# Changing a nanobody's interface with ribosomal protein bS6

The target was the bacterial small ribosomal subunit protein bS6: MRNYEVIFIIHPELDETASTALIEKVQGWITGAGGTVEKTDVWGKRTMAYSIRKQREGNYVYMQVAMPPAFVNELSTNLRLTEPVLRYLITAIG

The starting binder was a nanobody: QVQLVESGGGLVQAGGSLRLSCAASGFTYSIGSMAWYRQAPGKQRELVAAIVFDDAIYYADFVKGRFTISRGNAKNTVYLQMNSLSVEDTAVYYCATTVLASENYYDAYWGQGTQVTVSS

The predicted pose of the binder on its target:
Amino acid sequence: MRNYEVIFIIHPELDETASTALIEKVQGWITGAGGTVEKTDVWGKRTMAYSIRKQREGNYVYMQVAMPPAFVNELSTNLRLTEPVLRYLITAIG
Amino acid sequence: QVQLVESGGGLVQAGGSLRLSCAASGFTYSIGSMAWYRQAPGKQRELVAAIVFDDAIYYADFVKGRFTISRGNAKNTVYLQMNSLSVEDTAVYYCATTVLASENYYDAYWGQGTQVTVSS
Repeated sequence: MRNYEVIFIIHPELDETASTALIEKVQGWITGAGGTVEKTDVWGKRTMAYSIRKQREGNYVYMQVAMPPAFVNELSTNLRLTEPVLRYLITAIG
Repeated sequence: QVQLVESGGGLVQAGGSLRLSCAASGFTYSIGSMAWYRQAPGKQRELVAAIVFDDAIYYADFVKGRFTISRGNAKNTVYLQMNSLSVEDTAVYYCATTVLASENYYDAYWGQGTQVTVSS
């Protein structure tokens, strides 16, 4: 297990129920791989410096997680293929 | 490759201000994040403030408007302006940055930390 920070940006017009379900889905991917989600913090709607899919805003979600390094590529692929996710960042910590 | 040099820490009286600086070398683009963390004695390291991607700025709840994170215009430098400091802000402050390591994966690089000590 290694520690990561995961940040992803949700389409600003995704409603609250769907956004919560999306966040829970991401948590489930990590726990399903034998990881743990140690913290989830919804940063809220933020302005982006440039447009992504014609959007200048997005809802930012921050997670602190522990997961196997072998799962990182699968998590990245899953986030990339999740339509409401505009952008994401997975960062190894220490 | 990527090197981070922190400065600006020191001893300051409660109510005072400090400005931390972090200079990154080998960091050629602003993609990813730059952040400040802190670790007080006996506590876990905690995020203080971050600039994510280009301009998404995050502050931890305990900052309460007292700190401002900013980036230098033409340099790979990030600042943390800390105002209205209290004893509870005493910690080692670490600069961190992310650099693309492989497809869709970033590594974090850490500075050595700079001590901030707030006396009452």

The site lay mainly across the target's β-strands. The nanobody's third binding loop, CDR3, formed backbone hydrogen bonds with target Ile90 and Ala92, while CDR2 covered a largely hydrophobic patch including target Ile7, Ile9, Trp43 and Leu89. Residues are numbered sequentially along each chain, not by an antibody scheme.

All structures and binding outcomes here were computational estimates, and none was measured. Each mutant was built from, and compared with, the best design up to that point, called the working design.

## 1. Y105L

With Y105L, predicted binding came out about equal to that of the starting design, which was retained. In CDR3, Tyr105 had rested against target Tyr4, Val72 and Ala92. The mutant could not be placed reliably, but the outcome suggested that the aromatic ring was dispensable.

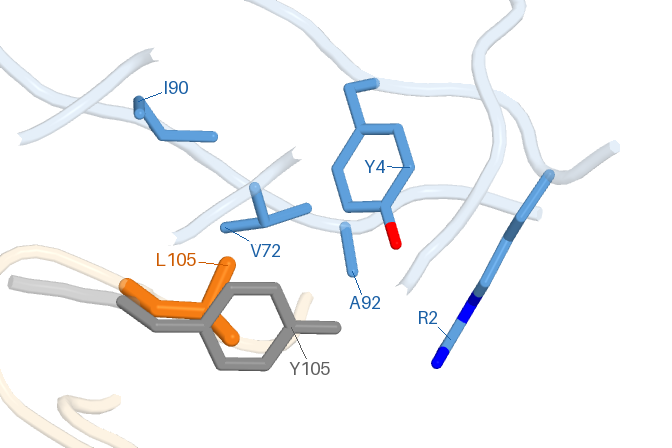
Y105L near target Tyr4, Val72 and Ala92, with the old side chain gray, the new one orange and target residues blue. These views use one predicted model apiece and draw its polar contacts as dashes; the discussion ignores those that don't recur across predictions.

## 2. A56V

Binding was computed for A56V, which neither helped nor hurt and was set aside. Ala56 in CDR2 had touched target Tyr60. Valine offered more hydrophobic surface, but the model was too uncertain to show where it went.

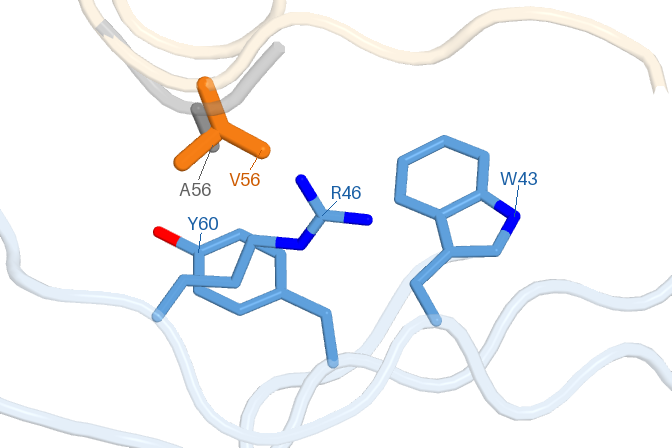
A56V beside target Trp43, Arg46 and Tyr60.

## 3. F53P and N104S

If given F53P and N104S, the binder was expected to bind less strongly, so neither was kept. Phe53 in CDR2 had nestled among target Ile9, Arg87, Tyr88 and Leu89, and Asn104 in CDR3 had hydrogen-bonded to target Tyr88. Losing the ring's broad packing was a plausible cause, although no dependable structure emerged and neither change was tested alone.

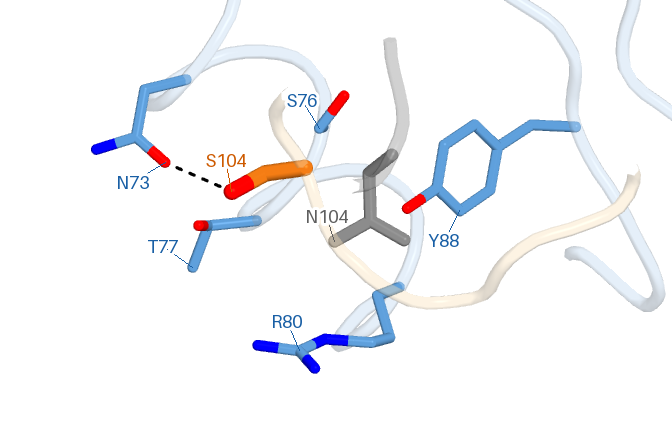
N104S near target Ser76, Arg80 and Tyr88.

## 4. E103Y and D107E

With E103Y and D107E in CDR3, modelled binding roughly matched the working design, which stayed in place. Binder Tyr103 leaned on target Arg80, where Glu103 had lacked a steady partner, but binder Asn104 lost its hydrogen bond to target Tyr88. These effects may have cancelled. Either acidic residue at position 107 only grazed target Thr91 and Ala92.

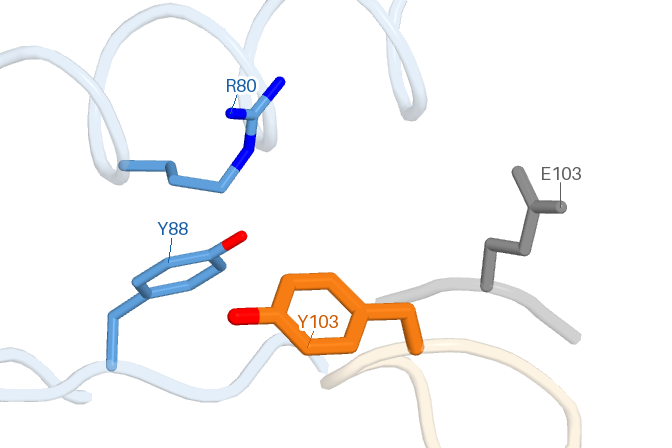
E103Y with target Arg80 and Tyr88.

## 5. N104R and Y106F

Binding was evaluated for N104R with Y106F, which hurt predicted affinity and were dropped. The first replaced the amide bonded to target Tyr88. The second removed the hydroxyl from binder Tyr106, which had lain against target Leu89 and paired through its backbone with Ile90 and Ala92. Without a trustworthy model, the cause remained open.

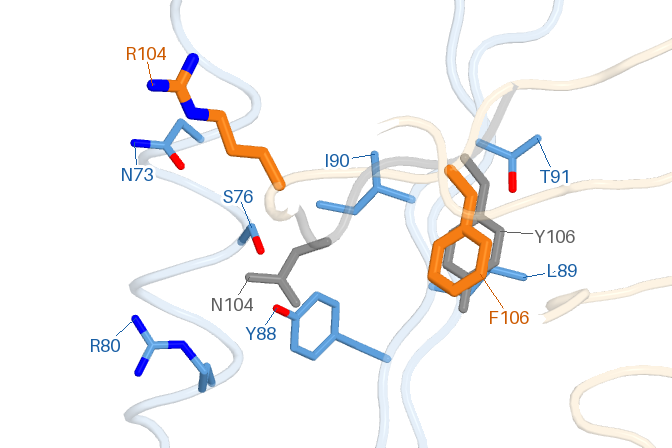
N104R and Y106F near target Tyr88, Leu89 and Ile90.

## 6. S33Y and D107Y

If changed by S33Y and D107Y, the binder was predicted to bind more strongly, and this mutant became the working design. In CDR1, Ser33 had scarcely reached target Leu89, whereas Tyr33 packed against Ile7 and Leu89 and hydrogen-bonded to Glu5. Binder Tyr107 settled onto target Ala92, which the aspartate had only brushed, and binder Ala56 gained contact with target Arg46. The larger side chains probably filled unused space, though their contributions could not be separated.

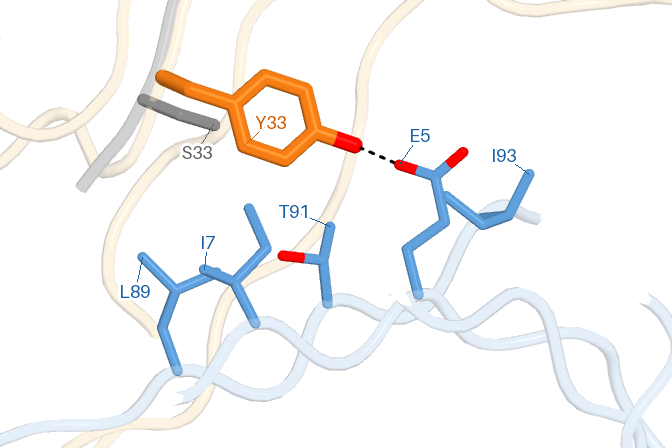
S33Y with target Glu5, Ile7 and Leu89.

## 7. Y58L and T98V

With Y58L and T98V, computed binding came out far weaker than for the working design, and both were discarded. Tyr58 in CDR2 had hydrogen-bonded to target Asp41 and lain against Trp43, while Thr98 in CDR3 had touched target Thr91. Both changes removed hydroxyls, and one a ring, but the mutant's placement was too doubtful to show which loss mattered.

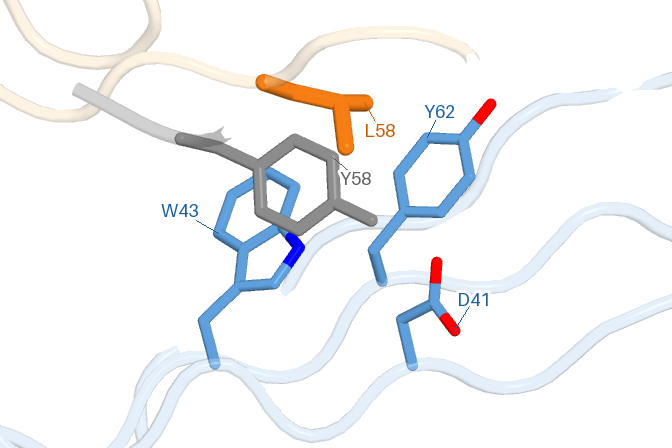
Y58L beside target Asp41, Trp43 and Tyr62.

## 8. Y58L and Y106F

Binding was modelled for Y58L with Y106F, which weakened it and were not retained. Leucine could not reproduce the hydrogen bond to target Asp41, and phenylalanine lacked the hydroxyl of the ring lying on target Leu89 and Thr91. The new contacts were unresolved. Both changes had now recurred in unfavorable pairs, which made them suspect without isolating either.

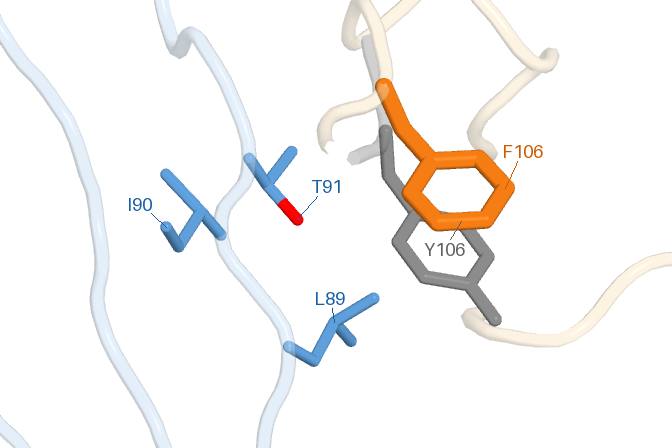
Y106F alongside target Leu89, Ile90 and Thr91.

## 9. V52I and A56P

If it carried V52I and A56P, the binder was expected to hold the target less tightly, so the working design stood. Binder Val52 had contacted target Ile7 and Trp43, and binder Ala56 had met target Arg46 and Tyr60. Extra bulk or proline's restricted backbone might have disturbed CDR2, but no reliable structure confirmed this.

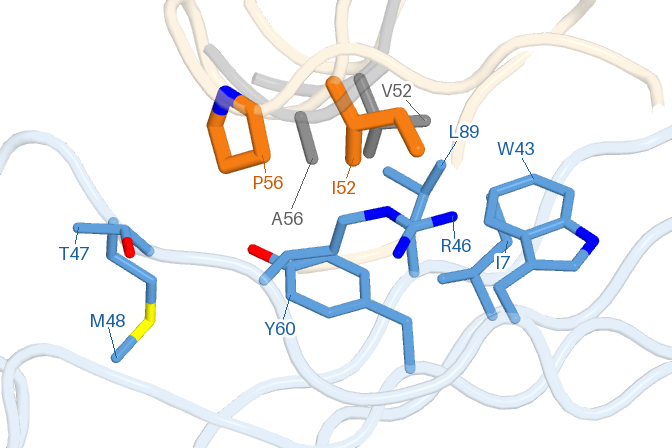
V52I and A56P near target Ile7, Trp43, Arg46 and Tyr60.

## 10. T98S

With T98S, predicted binding came out stronger, and the change was carried forward. Serine preserved the contact with target Thr91. Binder Tyr33 moved its packing from target Ile7 and Leu89 to Thr91, binder Glu103 gained a salt bridge to target Arg80, and framework Tyr37 stopped packing against target Glu5. Removing a methyl group may have let the neighboring loops settle differently.

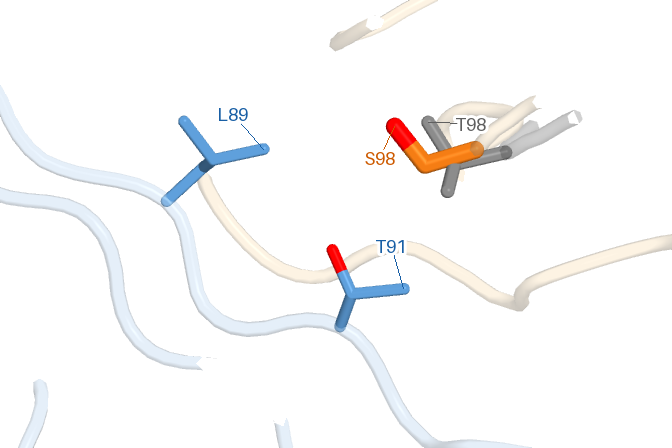
T98S beside target Leu89 and Thr91.

## 11. D54N

Binding was computed for D54N, which made little difference and was not adopted. Neither aspartate nor asparagine at this CDR2 position held a lasting target contact at this stage, which probably explained why removing the charge mattered little.

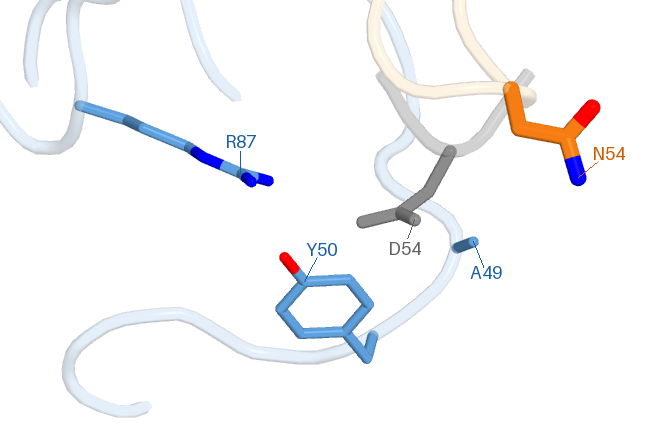
D54N near target Ala49, Tyr50 and Arg87.

## 12. A108H

If given A108H, the binder was predicted to bind far less strongly, so alanine stayed. Ala108 in CDR3 had made a backbone hydrogen bond with target Ala92 and touched Ile93. A rigid ring might have disrupted this pairing, although the mutant could not be positioned with confidence.

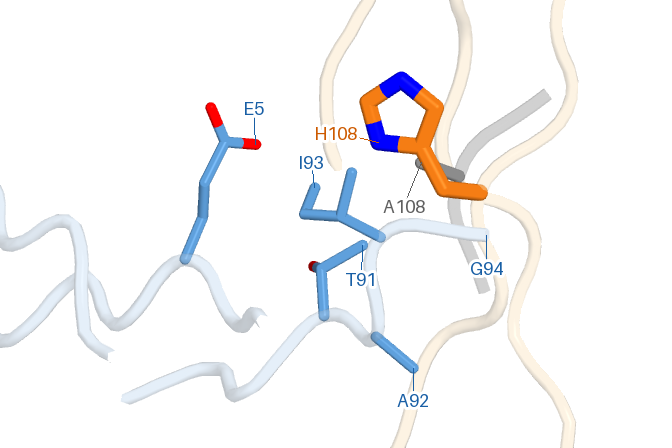
A108H with target Glu5, Ala92 and Ile93.

## 13. A101V and Y105L

With A101V and Y105L, modelled binding came out stronger, and both entered the working design. Binder position 101 had no steady contact before or after. Leu105 kept the tyrosine's contacts with target Tyr4, Ile90 and Ala92, but not Val72.

Elsewhere, binder Asn104 switched its hydrogen bond from target Tyr88 to Ser76, binder Tyr33 gained packing against target Glu5, and the salt bridge to target Arg80 disappeared. Because Y105L alone had been neutral earlier, the gain might have depended on Val101 or on the intervening changes.

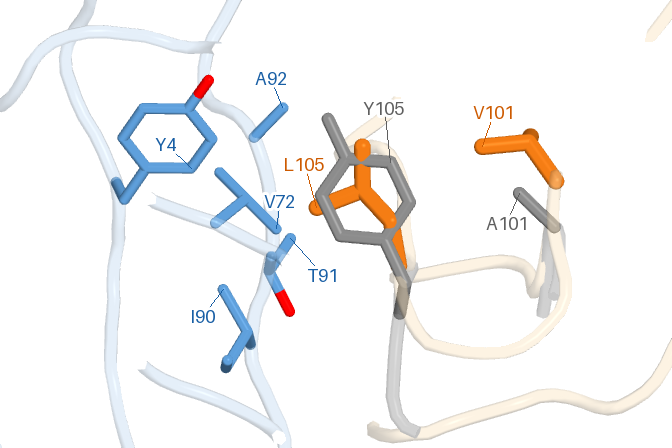
Y105L and A101V with target Tyr4, Val72, Ile90 and Ala92.

## 14. Y58L and Y106V

Binding was evaluated for Y58L with Y106V, which greatly hurt predicted affinity and were rejected. Binder Leu58 added target Ile7 and Tyr60 to the existing Trp43 contact. Binder Val106 kept the backbone hydrogen bonds but no longer packed against target Ile90. The nanobody also shifted, separating its Val52 from target Trp43 and its Phe53 from target Ile9. New contacts, including framework Leu47 against target Tyr62, apparently did not compensate.

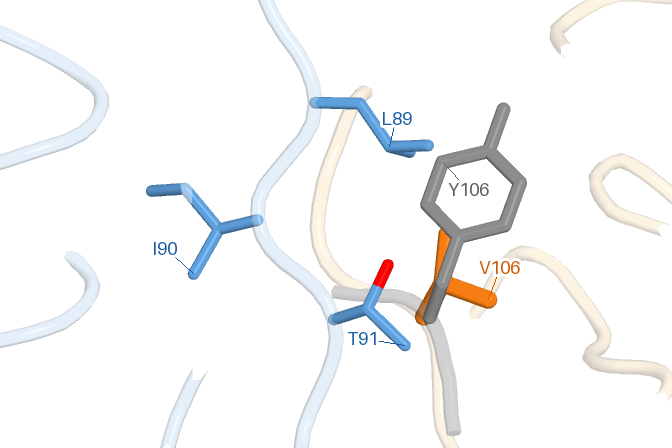
Y106V alongside target Leu89, Ile90 and Thr91.

## 15. Y58I and A108R

If changed by Y58I and A108R, the binder was expected to bind more strongly, and both were kept. Binder Ile58 retained contact with target Trp43 and added Arg46. Binder Arg108 preserved the backbone bond to target Ala92, lay against Ile93 and formed a salt bridge with Glu5. Meanwhile, binder Tyr37 lost its hydrogen bond to that glutamate, and binder Val52 left target Trp43. Charge pairing offered a plausible benefit, but neither change was isolated.

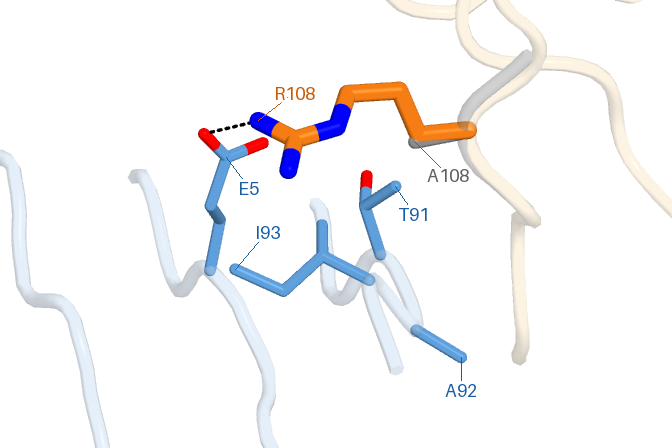
A108R with target Glu5, Ala92 and Ile93.

## 16. R108F

With R108F, predicted binding came out far weaker, and arginine was retained. No credible placement emerged, but phenylalanine could not form the salt bridge to target Glu5. Since alanine had been tolerated and histidine had not, ring shape probably mattered as well as charge.

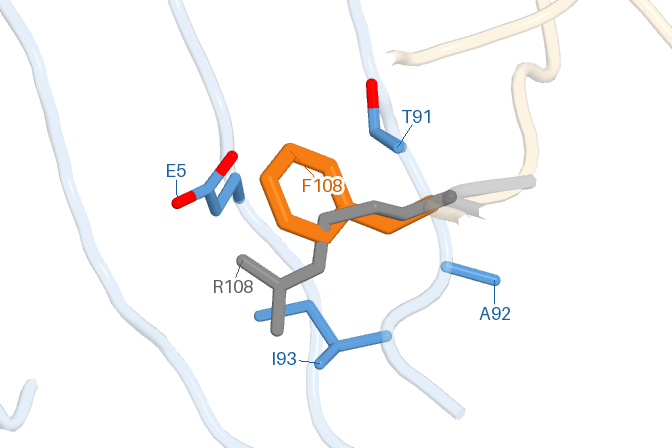
R108F with target Glu5, Ala92 and Ile93.

## The resulting design and the target's preferences

Mutant 15 was the best overall, combining S33Y, Y58I, T98S, A101V, Y105L, D107Y and A108R. Its interface was confidently modelled, and its predicted binding was far stronger than the starting design's.

Its sequence was: QVQLVESGGGLVQAGGSLRLSCAASGFTYSIGYMAWYRQAPGKQRELVAAIVFDDAIIYADFVKGRFTISRGNAKNTVYLQMNSLSVEDTAVYYCATSVLVSENLYYRYWGQGTQVTVSS

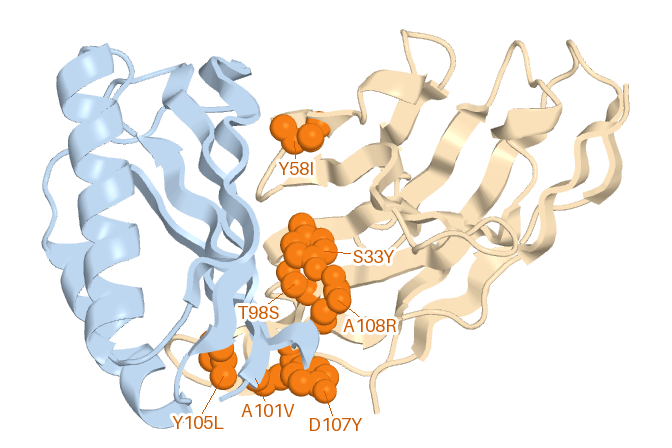
The final complex, with the target pale blue, the binder pale orange and side chains that differ from the start as orange spheres.

The predictions favored backbone pairing from binder positions 106 and 108 to target Ile90 and Ala92, supported by packing from binder Leu105, Tyr106 and Tyr107 and a small serine at 98. Target Glu5 suited a hydrogen-bonding tyrosine at 33 and a flexible, positive arginine at 108, while target Ser76 paired with the amide at 104. In CDR2, the favored arrangement placed aromatic Phe53 and aliphatic Val52, Ala56 and Ile58 over the hydrophobic patch.

The clearest feature to avoid was an aromatic ring at binder position 108. The predictions also disfavored leucine at 58, proline at 53 or 56, isoleucine at 52, and the replacements tried for Asn104 and Tyr106, although that evidence came only from paired changes.